Student: The target is a toxin from the Patescibacteria group, possibly one domain of it: MDVQIDIKKVTIEFNEEKNLLLRETRGIGFEEAIKAINNGNILDDRQHKNIKKYPKQRIIVVKIKNYVYAIPYIFNQKKRSIFLKTVYPSRVFTKKYLK

The starting nanobody is: QVQLVESGGGLVQPGGSLRLSCAASGFTFSSSPFRWIGWFRQAPGQGLEAVAAILGLFDYTYYADSVKGRFTISRDNSKNTLYLQMNSLRAEDTAVYYCAAFRGDPGTDNVRIDYWGQGTLVTVSS

The two are predicted to dock like this:
Amino acid sequence: MDVQIDIKKVTIEFNEEKNLLLRETRGIGFEEAIKAINNGNILDDRQHKNIKKYPKQRIIVVKIKNYVYAIPYIFNQKKRSIFLKTVYPSRVFTKKYLK
Amino acid sequence: QVQLVESGGGLVQPGGSLRLSCAASGFTFSSSPFRWIGWFRQAPGQGLEAVAAILGLFDYTYYADSVKGRFTISRDNSKNTLYLQMNSLRAEDTAVYYCAAFRGDPGTDNVRIDYWGQGTLVTVSS
């Protein structure tokens, strides 16, 4: 079952089973990602590199403490909803955005 | 066709106030959740400086240190219009002011401007 959080008429959604897996395997889940978004710790919003396979996905790049995470997402403008696909730490983005 | 049209610039004495407006067409401020909508300025012979911005669908705001406490950014989503209230104006605020939609981290060199207007001139002089 997906979880919805309404922030100023914007709904942030994610798959709860994926969130549990992320927390078990990486110690971090979508709650930390949402907190970074709400705090304005956003470093970039990028097109997904594999446009042919993921034409509707973008990647929001966030800072959590002293490390950079990538969050693939889909935006439904009509519903004003953001569906988070996953969250992962990135050494490449950490070097790029935290100099 | 995306258009950003600035208005409200002019000549004002030091200590005075101006309110800039930016009317957007061809997109809405709500069309991307993580795109900034804001103001840049460029004084003669100088580079672009980010002045103030609002992050997409969120209320997180950015202000340059040189304008904090004097300038207030706001928006009216029903009119698709962005505003900059400039109070306590100084000669150093003299510049062409541009409304822009952009991604990245304002106030750093990590900024990618997607759209911007032709600008409106603000002159602060006695």

Where do they meet?

Tutor: All structures and binding effects here are computed, not measured. Numbering is sequential along each chain. The binder's Pro33 and Phe34 in CDR1 and Leu55, Leu57 and Phe58 in CDR2 cover a hydrophobic target patch including Val10, Ile37, Ile42, Phe75 and Ile82. Binder Asp59 and Arg112 form salt bridges with target Lys8 and Asp44, respectively.

Student: Would S31Q+P33Y be preferred over the starting design for engaging the target?

Tutor: No, the start is predicted to bind better and remains the running best. Ser31 grazes target Phe75 and Gln77, while Pro33 rests against Phe75 and Ile82. Tyrosine may crowd that spot, but the variant has no reliable pose, so its contacts are unknown.

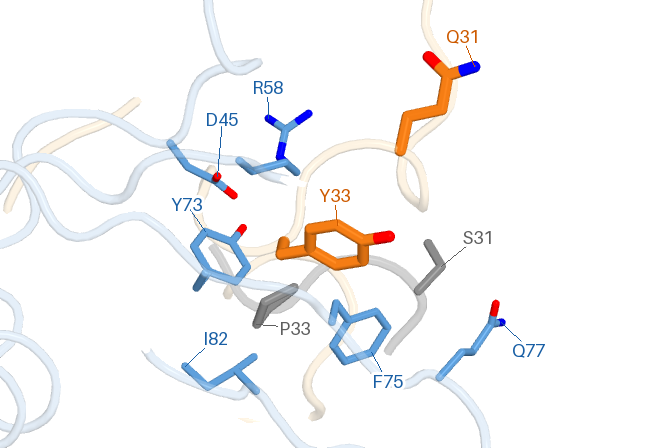
S31Q+P33Y near target Phe75, Gln77 and Ile82, with old side chains gray, new ones orange and target residues blue. Throughout, dashed lines are the polar contacts of just the one model drawn; some don't hold up in repeat predictions, and the text doesn't count them.

Student: P33W+F58Q+D105V: keep or toss, binding-wise?

Tutor: Toss; predicted binding worsens. Phe58 lies against target Ile37 and Ile82, and CDR3's Asp105 brushes target Leu43. Polar glutamine may suit those isoleucines poorly, or tryptophan may overfill Pro33's place; the new arrangement is uncertain.

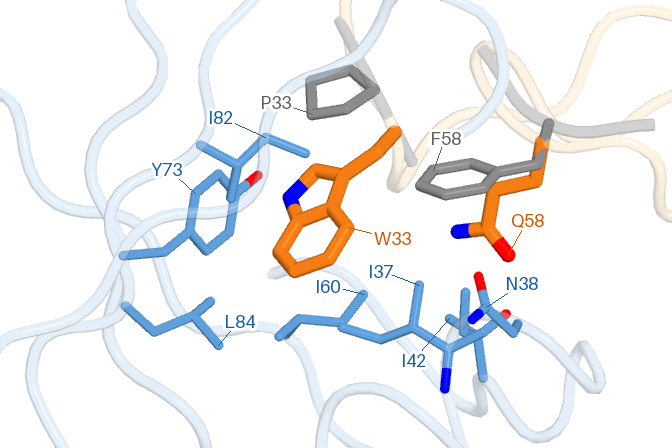
P33W+F58Q overlaid on the earlier pose, near target Ile37 and Ile82.

Student: Does S30D+P33I+F34M make this a better or a worse binder?

Tutor: A worse one, by prediction, with no dependable pose. Ser30 is peripheral, but Phe34 nestles among target Ile37, Ile42, Asp45, Ile60, Tyr73 and Ile82. Flexible methionine may fill that pocket less well than a flat ring.

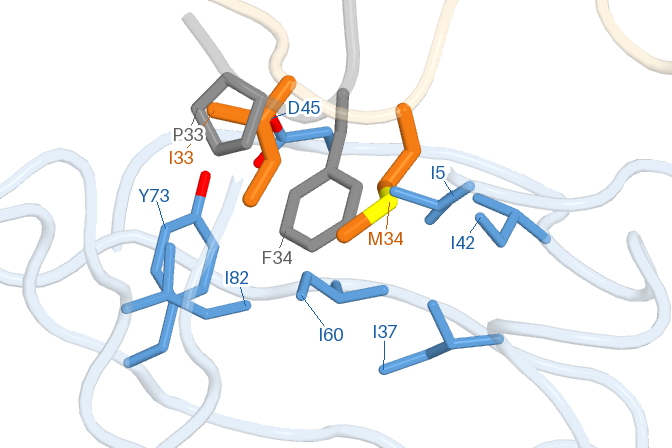
P33I+F34M among target Ile37, Ile42, Tyr73 and Ile82.

Student: Evaluate the effect of S30I+F34L+N110T on affinity.

Tutor: Computed affinity decreases. Leucine shrinks the side chain in Phe34's pocket, and threonine replaces CDR3's Asn110, which leans on target Tyr97. Either could cost packing, though the new contacts are unresolved.

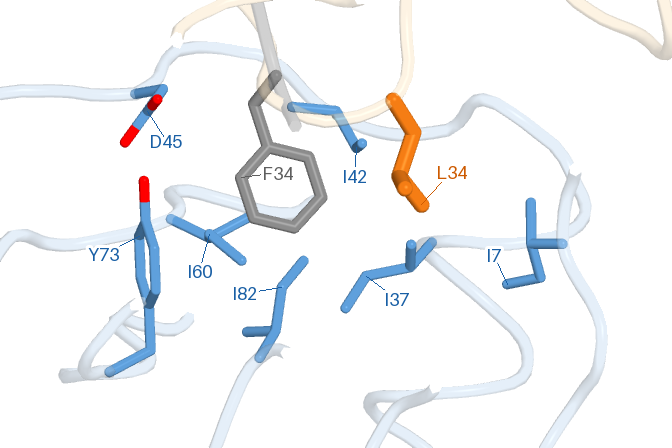
F34L beside target Ile42, Ile60 and Tyr73.

Student: Would G104T+N110D be preferred over the running best?

Tutor: No, the running best is expected to bind better. Gly104 skims target Ile42, Leu43 and Asp44, where a side chain may not fit. Asp110 adds charge where asparagine meets target Tyr97. No trustworthy pose settles either idea.

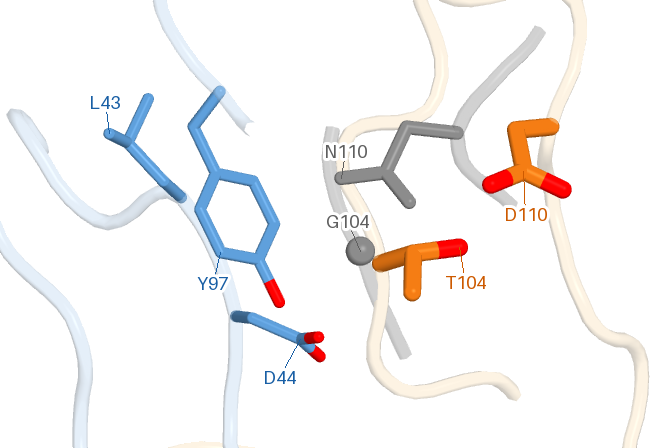
G104T+N110D overlaid on the earlier pose, near target Leu43, Asp44 and Tyr97.

Student: P33H+D105P: keep or toss?

Tutor: Toss; modelled binding worsens, and the placement is unclear. Histidine brings polarity where Pro33 meets hydrophobic target residues, while proline at 105 could distort CDR3 beside target Leu43.

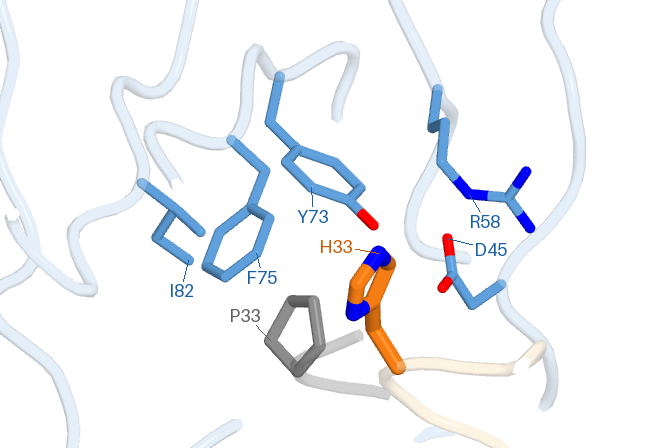
P33H near target Tyr73, Phe75 and Ile82.

Student: Is the binder better or worse with S30K+R103T?

Tutor: Worse, the predictions say, with no clear pose. Ser30 lightly touches target Phe75, Gln77 and Arg80, and binder Arg103 just reaches target Asp44 and Asp45. Such faint contacts explain little, although both charge changes could be unfavorable.

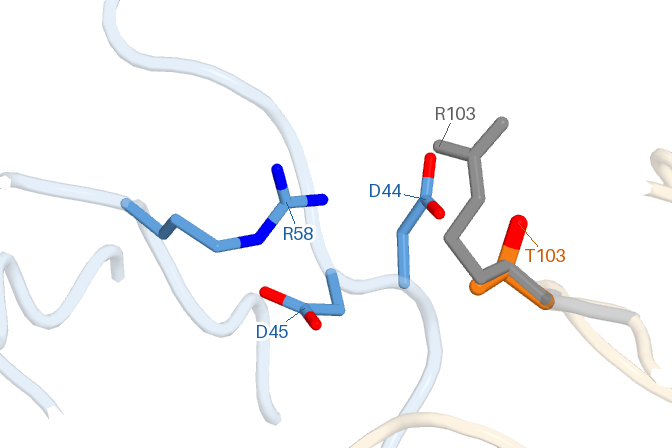
R103T overlaid on the earlier pose, near target Asp44 and Asp45.

Student: Evaluate what F34W+Y60L does to affinity.

Tutor: Predicted affinity falls. Tryptophan may be too large for Phe34's pocket, and CDR2 loses the Tyr60 ring lying on target Asn39 and Gly40. The variant cannot be placed reliably, and this round cannot separate the substitutions.

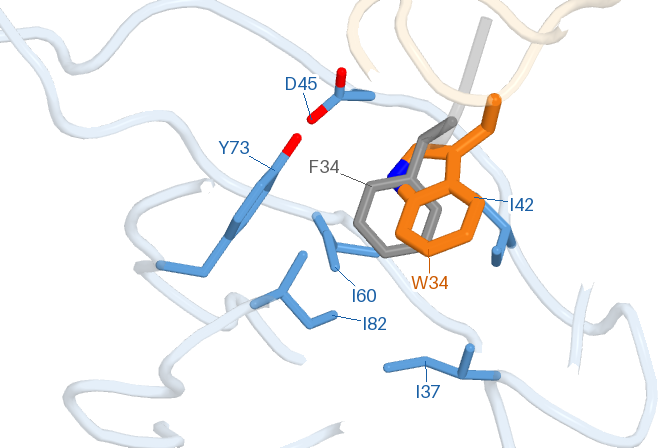
F34W among target Ile37, Ile60 and Tyr73.

Student: Would P33G+Y60F engage the target better than the running best?

Tutor: No, the running best wins in the predictions. Phenylalanine removes only Tyr60's hydroxyl, whereas glycine gives up Pro33's packing and rigidity. A looser CDR1 is plausible, but there is no firm pose to check.

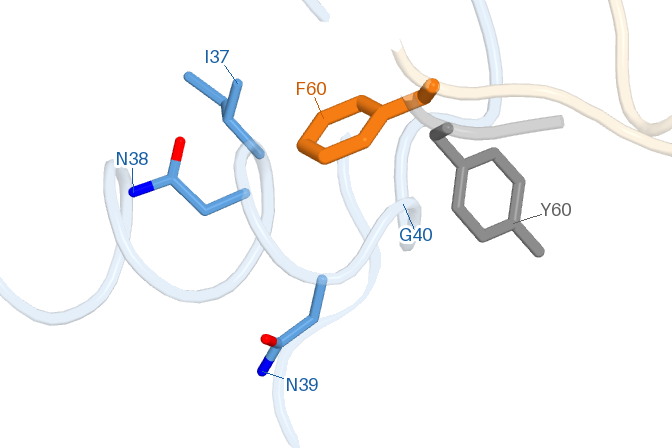
Y60F beside target Asn39 and Gly40.

Student: Keep or toss S31N+G104D?

Tutor: Toss; binding is expected to weaken. Both original residues touch the target only lightly, and the new contacts are uncertain. Aspartate at 104 might be repelled by target Asp44 or, like threonine, lack room.

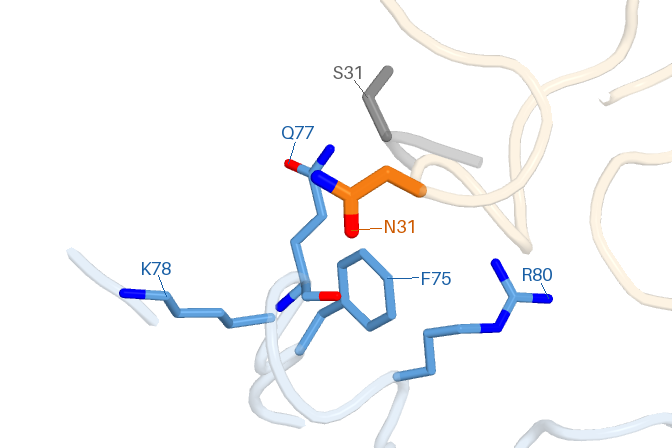
S31N overlaid on the earlier pose, near target Phe75 and Gln77.

Student: Does L57G+N110D give a better or a worse binder?

Tutor: A worse one, as modelled, without a settled pose. Leu57 presses against target Val10, Phe75 and Arg80, which glycine has no side chain to reach. N110D appears in a second losing variant, though never alone.

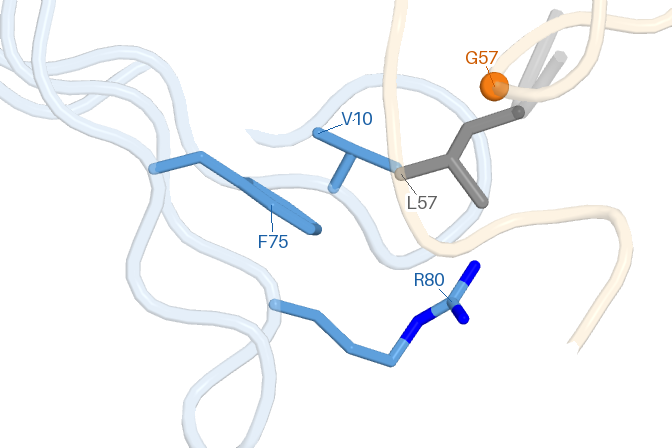
L57G overlaid on the earlier pose, near target Val10, Phe75 and Arg80.

Student: Evaluate F34L+D59Q+R103H for affinity.

Tutor: Computed affinity drops. Besides losing Phe34's ring, the binder gives up Asp59's charge pairing with target Lys8 and Arg103's charge near target Asp44. Any of these could matter, and the resulting geometry is unclear.

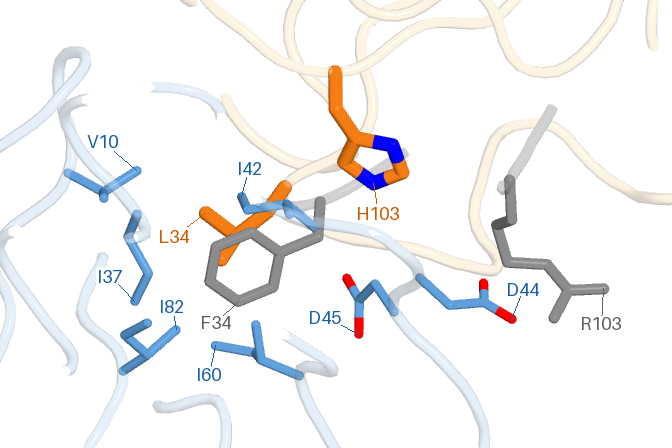
F34L+R103H near target Ile42, Asp44 and Asp45.

Student: Would P33M+L55Y be preferred over the running best?

Tutor: No, the running best has better predicted binding. Leu55 sits on target Ile42, and binder Pro33 on target Phe75 and Ile82. Larger replacements may disturb that fit, though no convincing pose emerges.

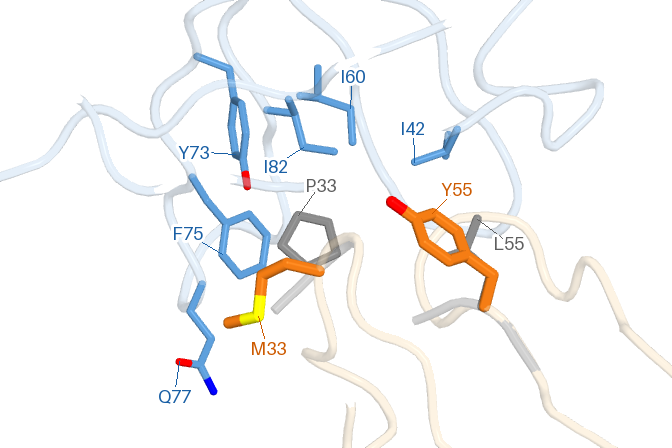
P33M+L55Y overlaid on the earlier pose, near target Ile42, Phe75 and Ile82.

Student: F34L+D59N: keep or toss?

Tutor: Toss; modelled binding worsens, so the start is still the running best. Asparagine resembles Asp59 in shape but cannot form its salt bridge to target Lys8, and leucine may again underfill the pocket. The new contacts remain unknown.

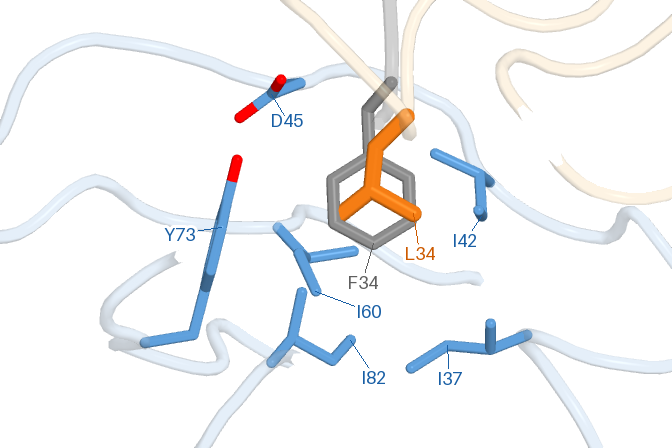
F34L among target Ile37, Ile60 and Ile82.

Student: Does Y60L+D105L turn this into a better or a worse binder?

Tutor: A better one, by prediction, and it becomes the running best. Asp105 only brushes target Leu43, whereas Leu105 packs against it and target Asn41. Leu60 trades tyrosine's packing for light contact along target Ile37 to Gly40. The hydrophobic gain at 105 is a plausible cause, but neither substitution is tested alone.

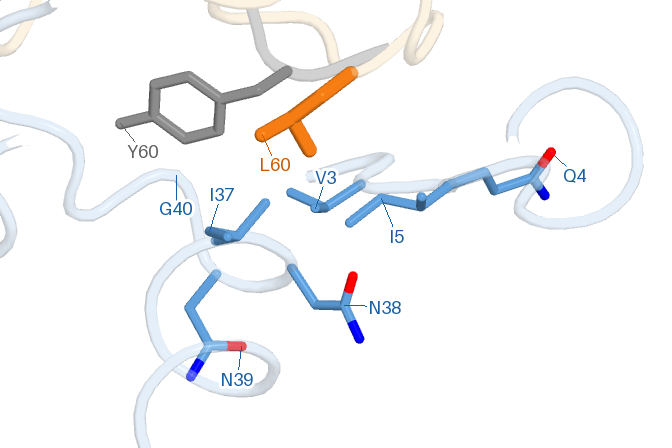
Y60L beside target Ile37, Asn38, Asn39 and Gly40.

Student: Evaluate the effect on affinity of adding S31D+F58L+P106I.

Tutor: Predicted affinity increases, so all three carry forward. Position 31 shifts its light touch from target Phe75 and Gln77 to Arg58, whose charge complements aspartate. The binder's Phe58 meets target Val10, Ile37 and Ile82 in the previous design; Leu58 keeps only Val10. Position 106 in CDR3 makes no lasting contact before or after.

Elsewhere, binder Pro33 leaves target Ile82, while binder Ser32 and the Phe34 backbone gain hydrogen bonds to target Asp45. CDR1 may settle differently, offsetting the lost packing.

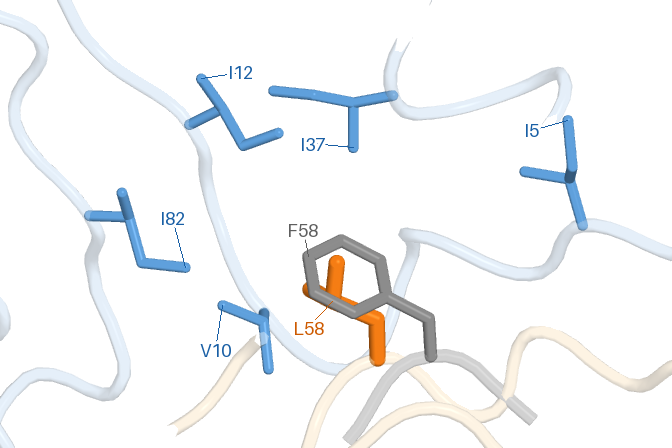
F58L near target Val10, Ile37 and Ile82.

Student: Would adding S30T+S32T be preferred over the running best?

Tutor: Yes, it is predicted to bind better, and both stay. Ser30 by now hydrogen-bonds to target Gln77, whereas Thr30 has no steady contact. Thr32, with its extra methyl, packs against target Asp45 in place of serine's hydrogen bond, and binder Leu57 gains target Ile82. Closer packing may outweigh the lost bonds, but the contacts don't fully explain it.

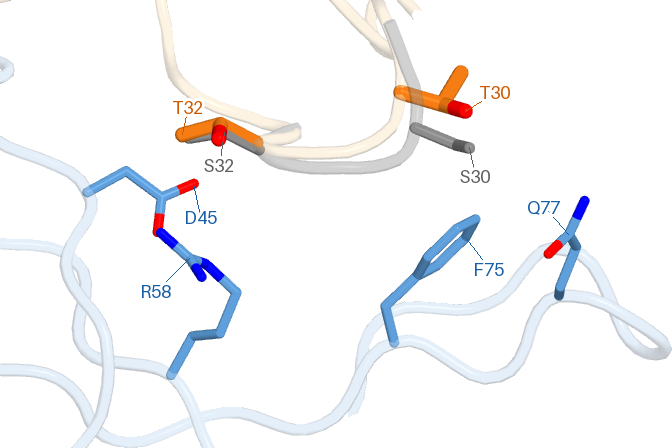
S30T+S32T near target Asp45 and Gln77.

Student: Which design is best overall?

Tutor: The one carrying S30T+S31D+S32T+F58L+Y60L+D105L+P106I, which has a confidently modelled interface and is predicted to bind far better than the start: QVQLVESGGGLVQPGGSLRLSCAASGFTFTDTPFRWIGWFRQAPGQGLEAVAAILGLLDLTYYADSVKGRFTISRDNSKNTLYLQMNSLRAEDTAVYYCAAFRGLIGTDNVRIDYWGQGTLVTVSS

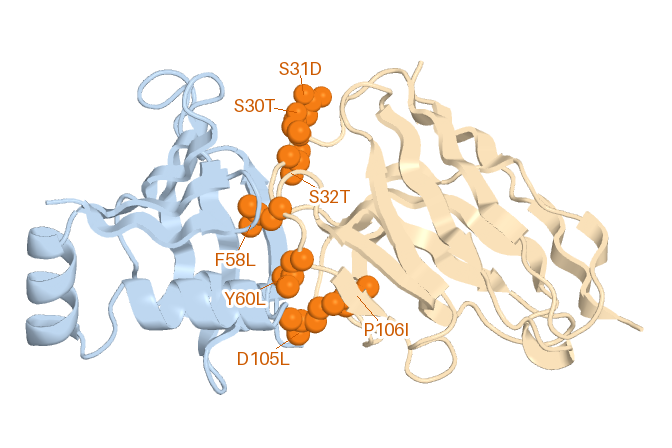
The final complex, with the target pale blue, the binder pale orange and substituted side chains as orange spheres.

Student: What does this target want from a binder?

Tutor: The predictions favor a hydrophobic center, with binder Phe34 in the isoleucine-rich pocket, its backbone bonded to target Asp45, and compact Thr32 and Pro33 alongside. Binder leucines surround it: 55 on target Ile42, 57 and 58 on Val10, 60 on Asn38, and 105 on Asn41 and Leu43.

At the rim, they favor complementary polar groups: binder Arg103 and Arg112 pairing with target Asp44, binder Asp59 beside target Lys8, and binder Asn110 bonding to the backbone of target Tyr97. The binder's small Gly104 makes a backbone hydrogen bond with target Leu43.

They disfavor variants that replace binder Pro33 or Phe34, add a side chain at 104, strip Leu57's, or remove the charge at 59 or 103. Every round combines substitutions, so each single-position preference is an inference.